Target, a bacterial protein annotated as bacteriocin-protection, YdeI or OmpD-associated: MPADLAGALALDPATAELWRGLTPLGRNEFVCWVEDAKKPETRQRRIRRTEEEMHEGKRRPCCWPGCKHRERTGR

Starting antibody Fv: VH: QVQLQQPGAELVKPGASVKLSCKASGYTFTSLIMHWVKQRPGRGLEWIGRIDPKLGITAYNEKFKSKATLQVDKPSSTAYMQLSSLTSEDSAVYYCARDESERHAALGYWGQGTTLTVSS VL: QAVVTQESALTTSPGETVTLTCRSSTGDPEDLRDANWVQEKPDHLFTGLIGGTSIRFPGVPARFSGSLIGDKAALTITGGQTEDEAIYFCALDIRLQKVFGGGTKLTVL

Predicted complex (target, then binder):
Amino acid sequence: MPADLAGALALDPATAELWRGLTPLGRNEFVCWVEDAKKPETRQRRIRRTEEEMHEGKRRPCCWPGCKHRERTGR
Amino acid sequence: QVQLQQPGAELVKPGASVKLSCKASGYTFTSLIMHWVKQRPGRGLEWIGRIDPKLGITAYNEKFKSKATLQVDKPSSTAYMQLSSLTSEDSAVYYCARDESERHAALGYWGQGTTLTVSS
Amino acid sequence: QAVVTQESALTTSPGETVTLTCRSSTGDPEDLRDANWVQEKPDHLFTGLIGGTSIRFPGVPARFSGSLIGDKAALTITGGQTEDEAIYFCALDIRLQKVFGGGTKLTVL
């Protein structure tokens, strides 16, 4: 769990509850998506999008092919 | 087969409340988000809100925050929408619609709709 | 308040290819990342066609495809059929709100 994503998720109780409600695979996909960003601006956008997509009802990142290099543990 | 079963019609008086139902079958009820949508003739579709049936967490269109309340009953696999303080503007067809998948907040499967008539 | 704009009506013929479009008033490309397309047939029969801008739902005929064209989401019907006569709605997620377009009435003559 990267510290910047963890900090953003902790700011709002509703966001934190949505995150805890994901499966380990769902959490791993969001973490992997955020970490795959090459530029700081893209990383910050993906952190914001993680919060927004969960509030839109998504339990996985929309339209991303998925992680190839992280374990499916949600860490 | 995924099915979302709604009553066909409701007739209510102004000022009253009504609770519209949407019984889900053919999938695990708690696995996917349920949406509610309003359709008036010639006015297209309006998204009312959504509920996560696992967690009970809701989100509403701001226009409907004081009008609609979304709930679920997990044992019966039924979603509910209560509409309060009814006026003629609330006369419409109301649909429940389920997300198709966990990745797309997408209205994949729809109920047949309940026609609500608010009349004296 | 954000508005989602669609053609009000289009006419095509059996066997022809037709493209319906969907645009966000905000101009933000992120509004198009998860465009939804829904078909309404008579007697309030709604069927989801496309989500995630380009992903066909199970059971949707392959003649339906979703894409991006410039600043718009697009639904393309390749080799349209008479049963494709319907109203087609686009929905976008804008600022945590799901917003429908006004719908496109497709006539197949």
């Amino acid at each position: 769990m990267p510290a910047d994503l963890a900090g953003a998720l902790a700011l709002d109780p509703a966001t934190a509850e949505l995150w805890r409600g994901l499966t380990p695979l769902g959490r791993n996909e969001f973490v992997c998506w955020v970490e795959d960003a090459k530029k700081p601006e893209t990383r910050q956008r993906r952190i914001r999008r993680t919060e927004e997509e969960m509030h839109e009802g998504k339990r996985r990142p929309c339209c991303w092919p998925g992680c190839k290099h992280r374990e499916r543990t949600g860490r | 087969q995924v099915q979302l079963q709604q009553p066909g019609a409701e007739l209510v008086k102004p000022g009253a409340s009504v609770k519209l139902s949407c019984k889900a079958s053919g999938y695990t009820f708690t696995s996917l988000i349920m949406h509610w949508v309003k359709q008036r003739p010639g006015r297209g579709l309006e998204w009312i809100g959504r509920i996560d049936p696992k967690l009970g967490i809701t989100a509403y269109n701001e226009k409907f925050k004081s009008k609609a309340t979304l709930q679920v009953d997990k044992p019966s696999s039924t979603a509910y929408m209560q509409l309060s303080s009814l006026t003629s503007e609330d006369s419409a067809v109301y649909y429940c619609a389920r997300d198709e998948s966990e990745r797309h907040a997408a209205l994949g499967y729809w109920g047949q709709g309940t026609t609500l008539t608010v009349s004296s | 308040q954000a508005v989602v704009t669609q053609e009000s009506a289009l006419t095509t013929s059996p066997g022809e290819t037709v493209t319906l479009t969907c645009r966000s008033s905000t101009g933000d490309p992120e509004d198009l990342r998860d465009a939804n397309w829904v078909q309404e047939k008579p007697d309030h029969l709604f069927t989801g066609l496309i989500g995630g801008t380009s992903i066909r739902f199970p059971g949707v005929p392959a003649r339906f495809s979703g894409s991006l064209i410039g600043d718009k989401a697009a639904l393309t019907i390749t080799g349209g059929q008479t049963e494709d006569e319907a109203i087609y709605f686009c929905a976008l997620d804008i600022r945590l709100q799901k917003v429908f377009g006004g719908g496109t009435k497709l006539t197949v003559l």

The site combines a helical surface with a loop running from Gly57 to Pro65. The helices present Leu18, an acidic patch around Glu52 and Glu56, and several arginines, while the loop carries the basic run Lys58, Arg59 and Arg60.

Antibody residues are marked VH or VL and numbered sequentially along each chain; unmarked residues belong to the target. Each trial is compared with the parent sequence, the best design up to that point. All structures and changes in binding described here are predictions, not measurements.

## Trial 1: VL 96

What does VL Leu96Arg do in CDR-L3? Computed binding goes up, and the substitution enters the parent sequence. Leucine only rests against Glu52, whereas arginine forms a salt bridge with it and also packs against and hydrogen-bonds to His55. A long, positive side chain seems well matched to this acidic patch.

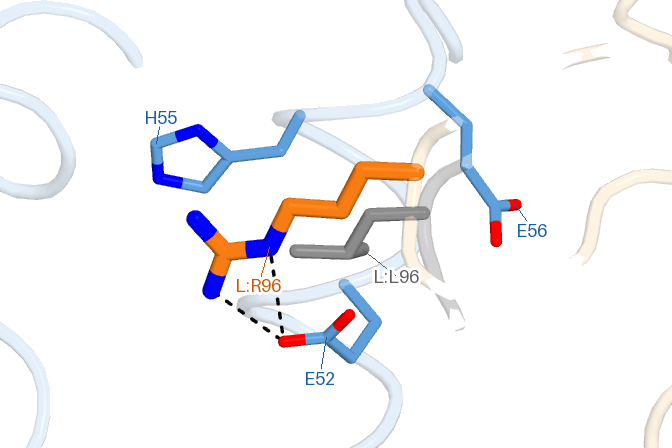
VL Leu96Arg beside Glu52, His55 and Glu56, with the old side chain gray, the new one orange and target residues blue. In every panel, a dashed line is a polar contact in that particular model; the text counts only contacts that most of the models share.

## Trial 2: VH 52

How does VH Asp52Gly fare in CDR-H2? It brings a large predicted loss. The aspartate pairs with Arg59, and glycine has no side chain to do so. The variant cannot be placed reliably on the target, which suggests that this salt bridge helps anchor the antibody.

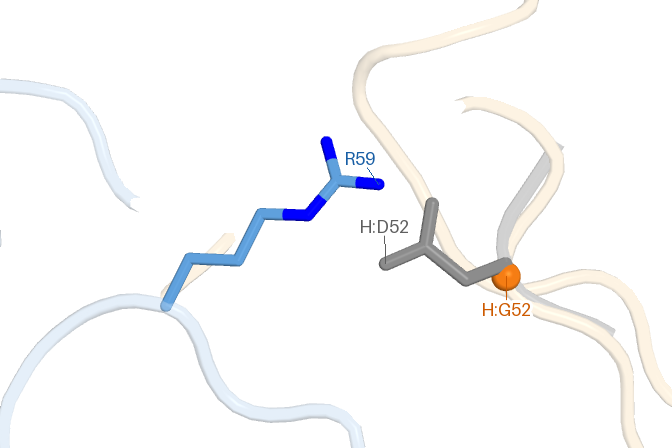
VH Asp52Gly near Arg59, with the variant laid onto the earlier pose.

## Trial 3: VH 32, VL 33 and VL 34

What if VH Leu32Ile, VL Arg33Ile and VL Asp34Glu come together? The design ranks far worse. In the parent sequence, VH Leu32 only grazes Arg59, while in CDR-L1, VL Arg33 pairs with Glu56 and VL Asp34 with Lys58. Disturbing both salt bridges could be costly, but no dependable pose emerges, and no single substitution can be blamed.

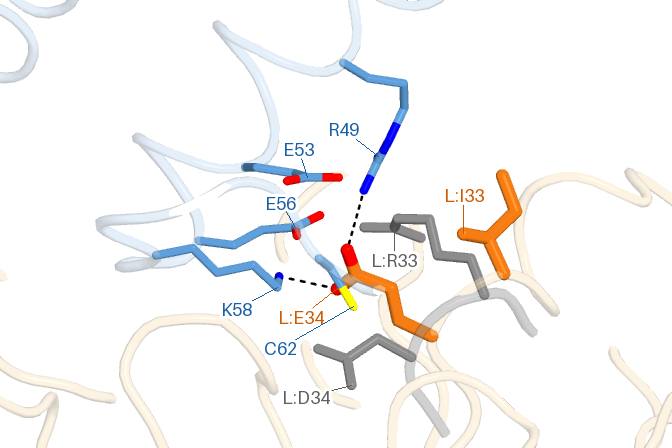
VL Asp34Glu and VL Arg33Ile with Arg49, Glu56 and Lys58.

## Trial 4: VH 103

What follows from reversing a CDR-H3 charge with VH Arg103Asp? Computed binding goes down. The arginine lies near the like-charged Arg60, yet packs against it, forms a salt bridge with Glu29 and hydrogen-bonds to the Pro61 backbone. The short aspartate merely brushes the loop, so the lost contacts apparently outweigh any relief of repulsion.

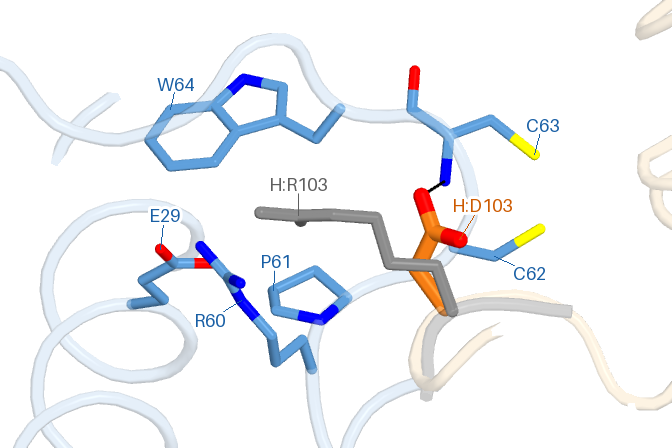
VH Arg103Asp among Glu29, Arg60 and Pro61.

## Trial 5: VH 103

And the longer acid, VH Arg103Glu? The predicted effect is again negative. Glutamate keeps the packing against Arg60 but loses the links to Glu29 and Pro61. Both acids point to a need for positive charge and hydrogen-bond donors here, beyond reach alone.

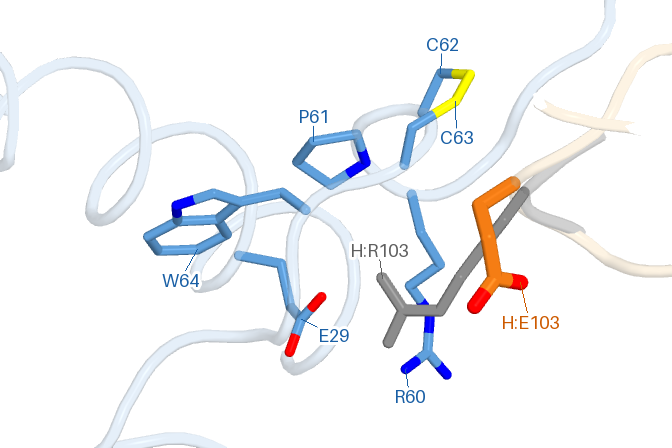
VH Arg103Glu among Glu29, Arg60 and Pro61.

## Trial 6: VH 31, VH 54 and VL 52

How do VH Ser31Met, VH Lys54Arg and VL Gly52Pro act as a set? They are predicted to impair binding. VH Arg54 preserves the hydrogen bond to the Gly21 backbone, and VL Pro52, like the glycine, hardly meets the target. However, VH Met31 loses serine's backbone hydrogen bond to Arg59, and VL Asp34 stops packing against Lys58 and Cys62. A looser hold on the loop is a plausible shared cause.

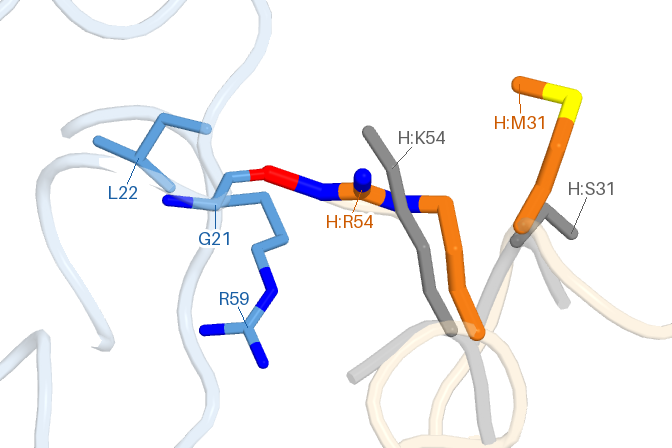
VH Lys54Arg and VH Ser31Met with Gly21, Leu22 and Arg59.

## Trial 7: VL 33

What happens when VL Arg33Trp puts an aromatic ring in CDR-L1? The result is a predicted gain, and the parent sequence takes it up. Arginine pairs with Glu56 but sits close to the positive Arg49 and Lys58. Tryptophan gives up that salt bridge, packs against Arg45, Arg49, Cys63, Trp64 and the target's own Trp33, and makes a backbone hydrogen bond to Arg70. Broad packing and reduced repulsion probably both help.

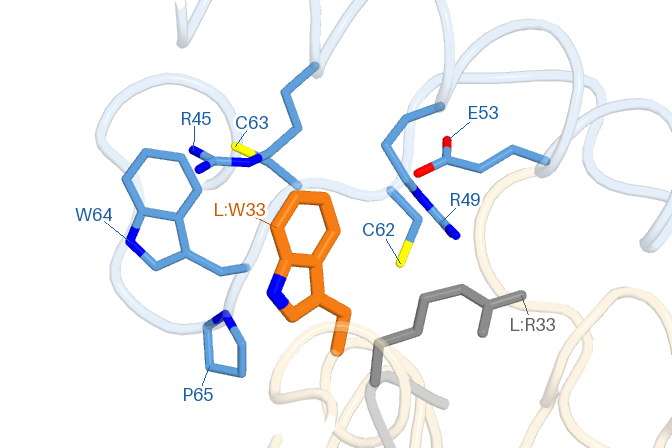
VL Arg33Trp with Arg45, Arg49, Cys63 and Trp64.

## Trial 8: VH 103, VL 33 and VL 53

Where do VH Arg103Gly, VL Trp33Ala and VL Thr53Arg lead? Computed binding goes down sharply. VH Gly103 makes a backbone hydrogen bond to Arg59 but loses the Glu29 salt bridge, and VL Ala33 scarcely reaches the surface that tryptophan covers. VL Arg53 packs on Cys63, where threonine meets Pro65. Removing two large, well-connected side chains is the likely cost, though their shares cannot be separated.

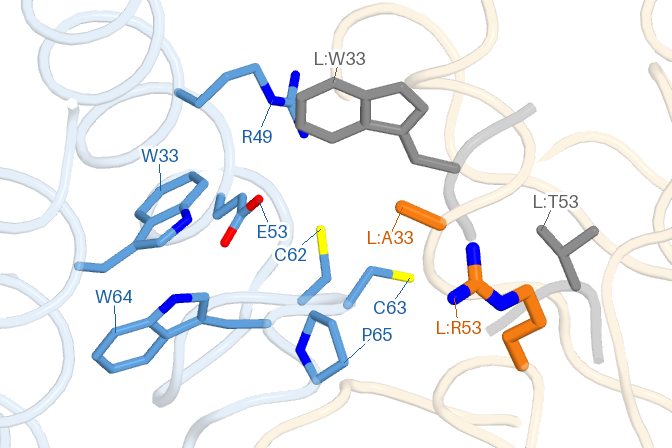
VL Trp33Ala and VL Thr53Arg with Arg49, Cys63, Trp64 and Pro65.

## Trial 9: VL 54

What does VL Ser54Pro change in CDR-L2? The design ranks worse. Serine only skims Pro65 and Arg70, and proline makes no lasting contact, so direct interactions explain little. VL Trp33 loses its contacts with Cys63 and Arg70, hinting at an indirect effect of the stiffer backbone.

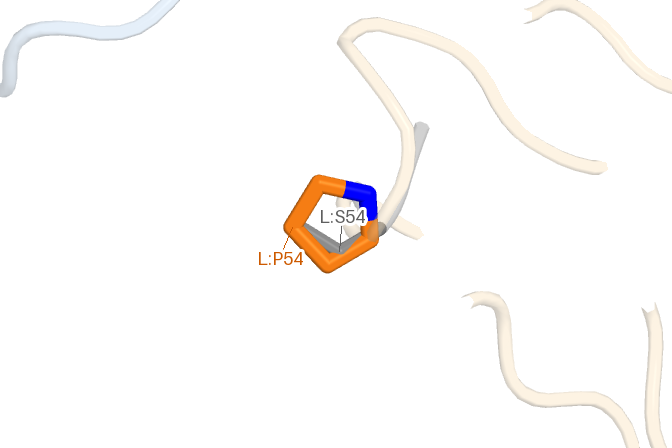
VL Ser54Pro, with the old binder laid onto the new pose and no target residue close enough to draw.

## Trial 10: VH 50

What comes of VH Arg50Lys, which keeps the charge in CDR-H2? There is a large predicted loss. Lysine retains the hydrogen bond to the His55 backbone and trades packing on Glu56 for a bond to its backbone. Elsewhere, VL Arg96 loses its salt bridge with Glu52, and VL Trp33 leaves Arg45. The local contacts hardly account for so large a drop, which may depend on the surrounding residues.

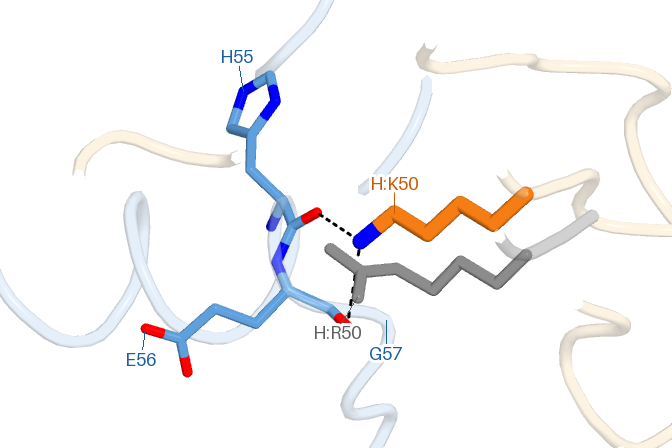
VH Arg50Lys beside His55, Glu56 and Gly57.

## Trial 11: VH 33, VH 102 and VL 93

How does the design respond to VH Ile33Phe, VH Glu102Pro and VL Asp93Glu? It ranks far worse, and the pose shifts. VH Phe33 extends isoleucine's packing on Gly57 to Glu56, while VL Glu93, like the aspartate, sits against that same acid. VH Pro102 keeps a backbone bond to Arg59 but loses both the salt bridge and the backbone bond to Arg60. Lacking a charge and a backbone NH, proline is the leading suspect, though it is not tested alone.

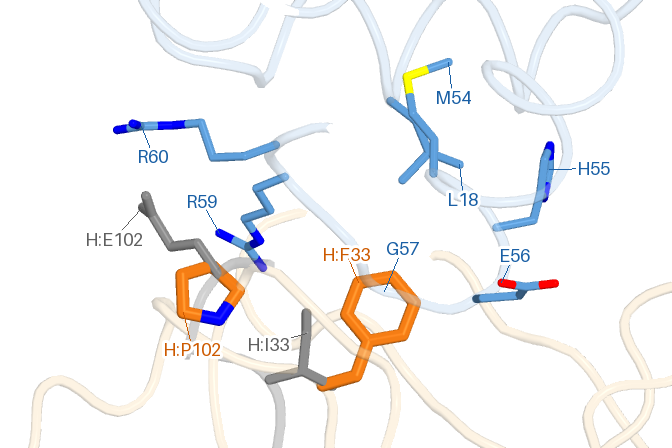
VH Glu102Pro and VH Ile33Phe with Glu56, Gly57, Arg59 and Arg60.

## Trial 12: VH 104

What is the effect of VH His104Asn in CDR-H3? Computed binding goes down. Histidine lightly touches Lys58, Cys62, Arg70 and Arg75, and asparagine holds none of them. Contacts shift elsewhere too, with VH Lys54 losing Gly21 and VH Ile57 losing Glu17. The histidine may help shape CDR-H3, but the contacts leave the cause unclear.

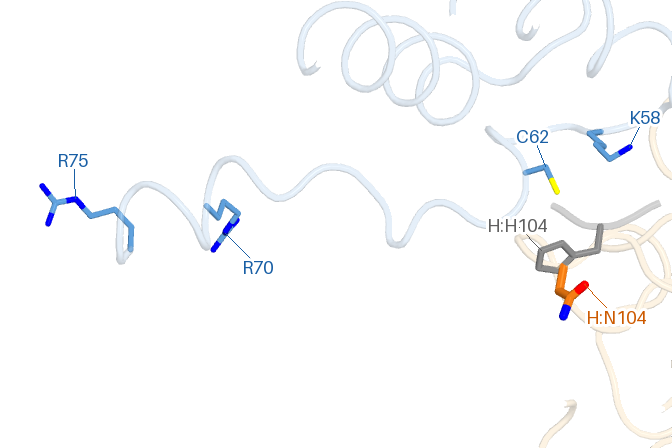
VH His104Asn with Lys58, Cys62, Arg70 and Arg75.

## Trial 13: VH 33, VH 50 and VH 99

What about combining VH Ile33Phe, VH Arg50Lys and VH Asp99Asn? Together they are predicted to improve binding, and all three join the parent sequence. VH Phe33 spreads from Gly57 onto Glu56 and Arg59, while VH Lys50 keeps the His55 backbone bond but no longer packs on Glu56. VH Asn99 hydrogen-bonds to the Glu56 backbone, whereas the aspartate only grazes Gly57.

The same lysine ranks far worse alone, so context matters. Perhaps the ring supplies the packing that lysine gives up, and the neutral amide suits an acidic neighborhood, but credit belongs to the set.

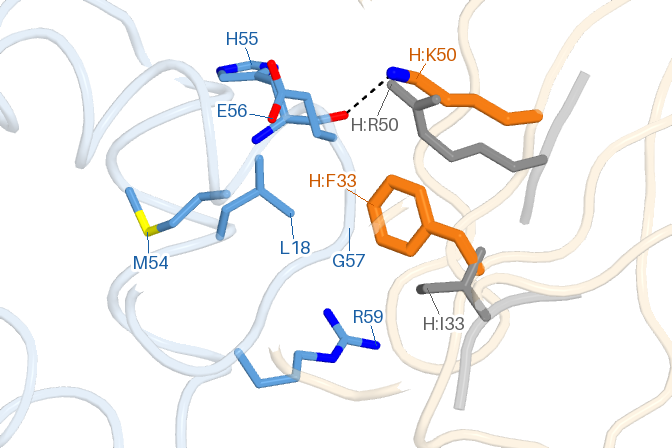
VH Ile33Phe and VH Arg50Lys with His55, Glu56, Gly57 and Arg59.

## Trial 14: VH 102, VH 105 and VL 33

What do VH Glu102Phe, VH Ala105Arg and VL Trp33Leu produce? The predicted effect is strongly negative, and the pose is too uncertain to read. Phenylalanine cannot replace the salt bridge from VH Glu102 to Arg60, and arginine may crowd the spot where VH Ala105 meets Glu56. Leucine offers less surface than VL Trp33 and cannot make its hydrogen bond to Glu53. Any of these could contribute.

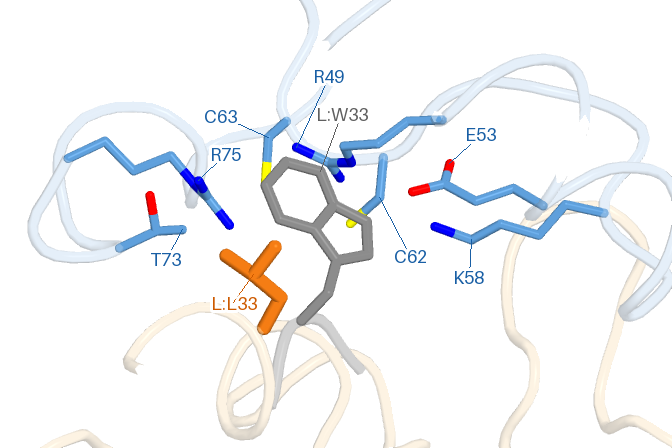
VL Trp33Leu with Arg49, Glu53, Lys58 and Cys62.

## Trial 15: VL 54

How does VL Ser54Pro behave in the current parent sequence? Computed binding is essentially unchanged, and serine stays. Neither residue has a stable target contact now, although VL Trp33 loses Arg49 and VL Arg96 loses its salt bridge with Glu52. The earlier penalty seems to depend on the background.

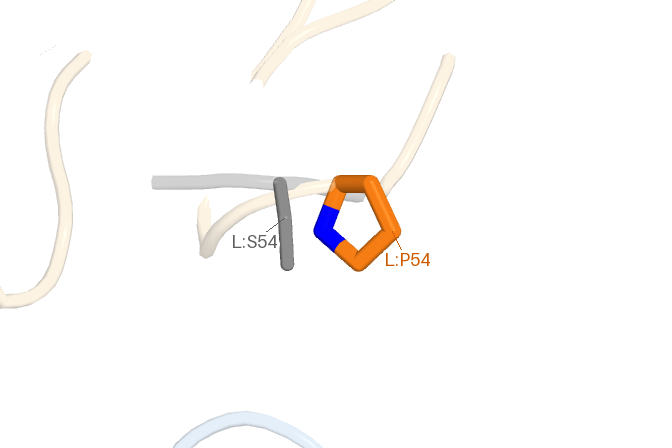
VL Ser54Pro, with no target residue near enough to draw.

## Trial 16: VH 52, VL 30 and VL 96

What results from VH Asp52Glu, VL Glu30Met and VL Arg96His? They give a large predicted loss. VH Glu52 keeps the salt bridge to Arg59 and adds packing on Leu18. VL Met30 trades a salt bridge with Arg48 for packing along Arg45, Arg48 and Arg49. VL His96 hydrogen-bonds to Glu51 and still touches His55, but lacks arginine's salt bridges to Asp12 and Glu52. The new contacts apparently fail to repay the lost charge pairs, though no substitution is isolated.

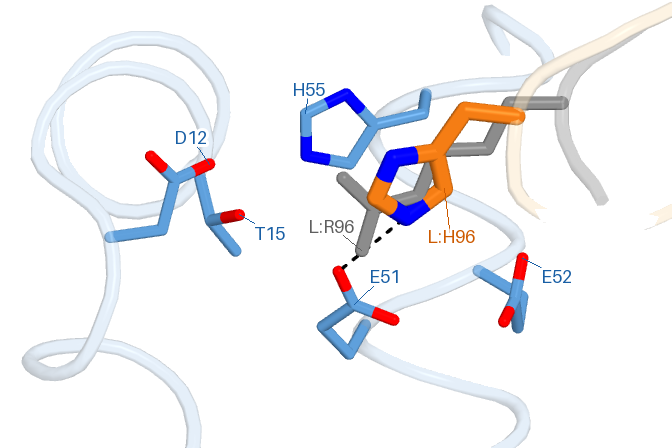
VL Arg96His with Asp12, Glu51, Glu52 and His55.

## What the target wants

The best design overall comes from trial 13: VH: QVQLQQPGAELVKPGASVKLSCKASGYTFTSLFMHWVKQRPGRGLEWIGKIDPKLGITAYNEKFKSKATLQVDKPSSTAYMQLSSLTSEDSAVYYCARNESERHAALGYWGQGTTLTVSS VL: QAVVTQESALTTSPGETVTLTCRSSTGDPEDLWDANWVQEKPDHLFTGLIGGTSIRFPGVPARFSGSLIGDKAALTITGGQTEDEAIYFCALDIRRQKVFGGGTKLTVL

It carries VH Ile33Phe, VH Arg50Lys, VH Asp99Asn, VL Arg33Trp and VL Leu96Arg. It ranks far better than the start, with a confidently modelled interface.

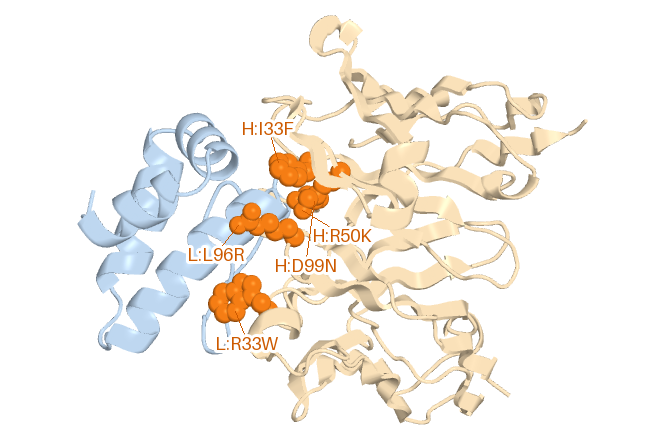
The final complex, target pale blue and binder pale orange, with side chains that differ from the start as orange spheres.

The predictions favor charges matched to individual partners. Acids at VH 52 and VH 102 hold Arg59 and Arg60, while arginines at VH 103 and VL 96 reach Glu29 and the patch of Asp12, Glu52 and His55. The acids at VL 30 and VL 34 pair with Arg48 and Lys58, though neither is tested alone.

They also favor a broad aromatic side chain at VL 33, against Arg49 and Trp64. Around His55 to Gly57, they favor VH Phe33, VH Lys50 and VH Asn99 as a group, providing a ring for packing and donors for the target's backbone.

The changes to avoid, on these predictions, are removing the acid at VH 52, placing one at VH 103, swapping VH His104 for asparagine and introducing VH Lys50 by itself. Proline at VL 54 offers no predicted gain, and every combination that shrinks VL Trp33 or replaces VH Glu102 ranks far worse.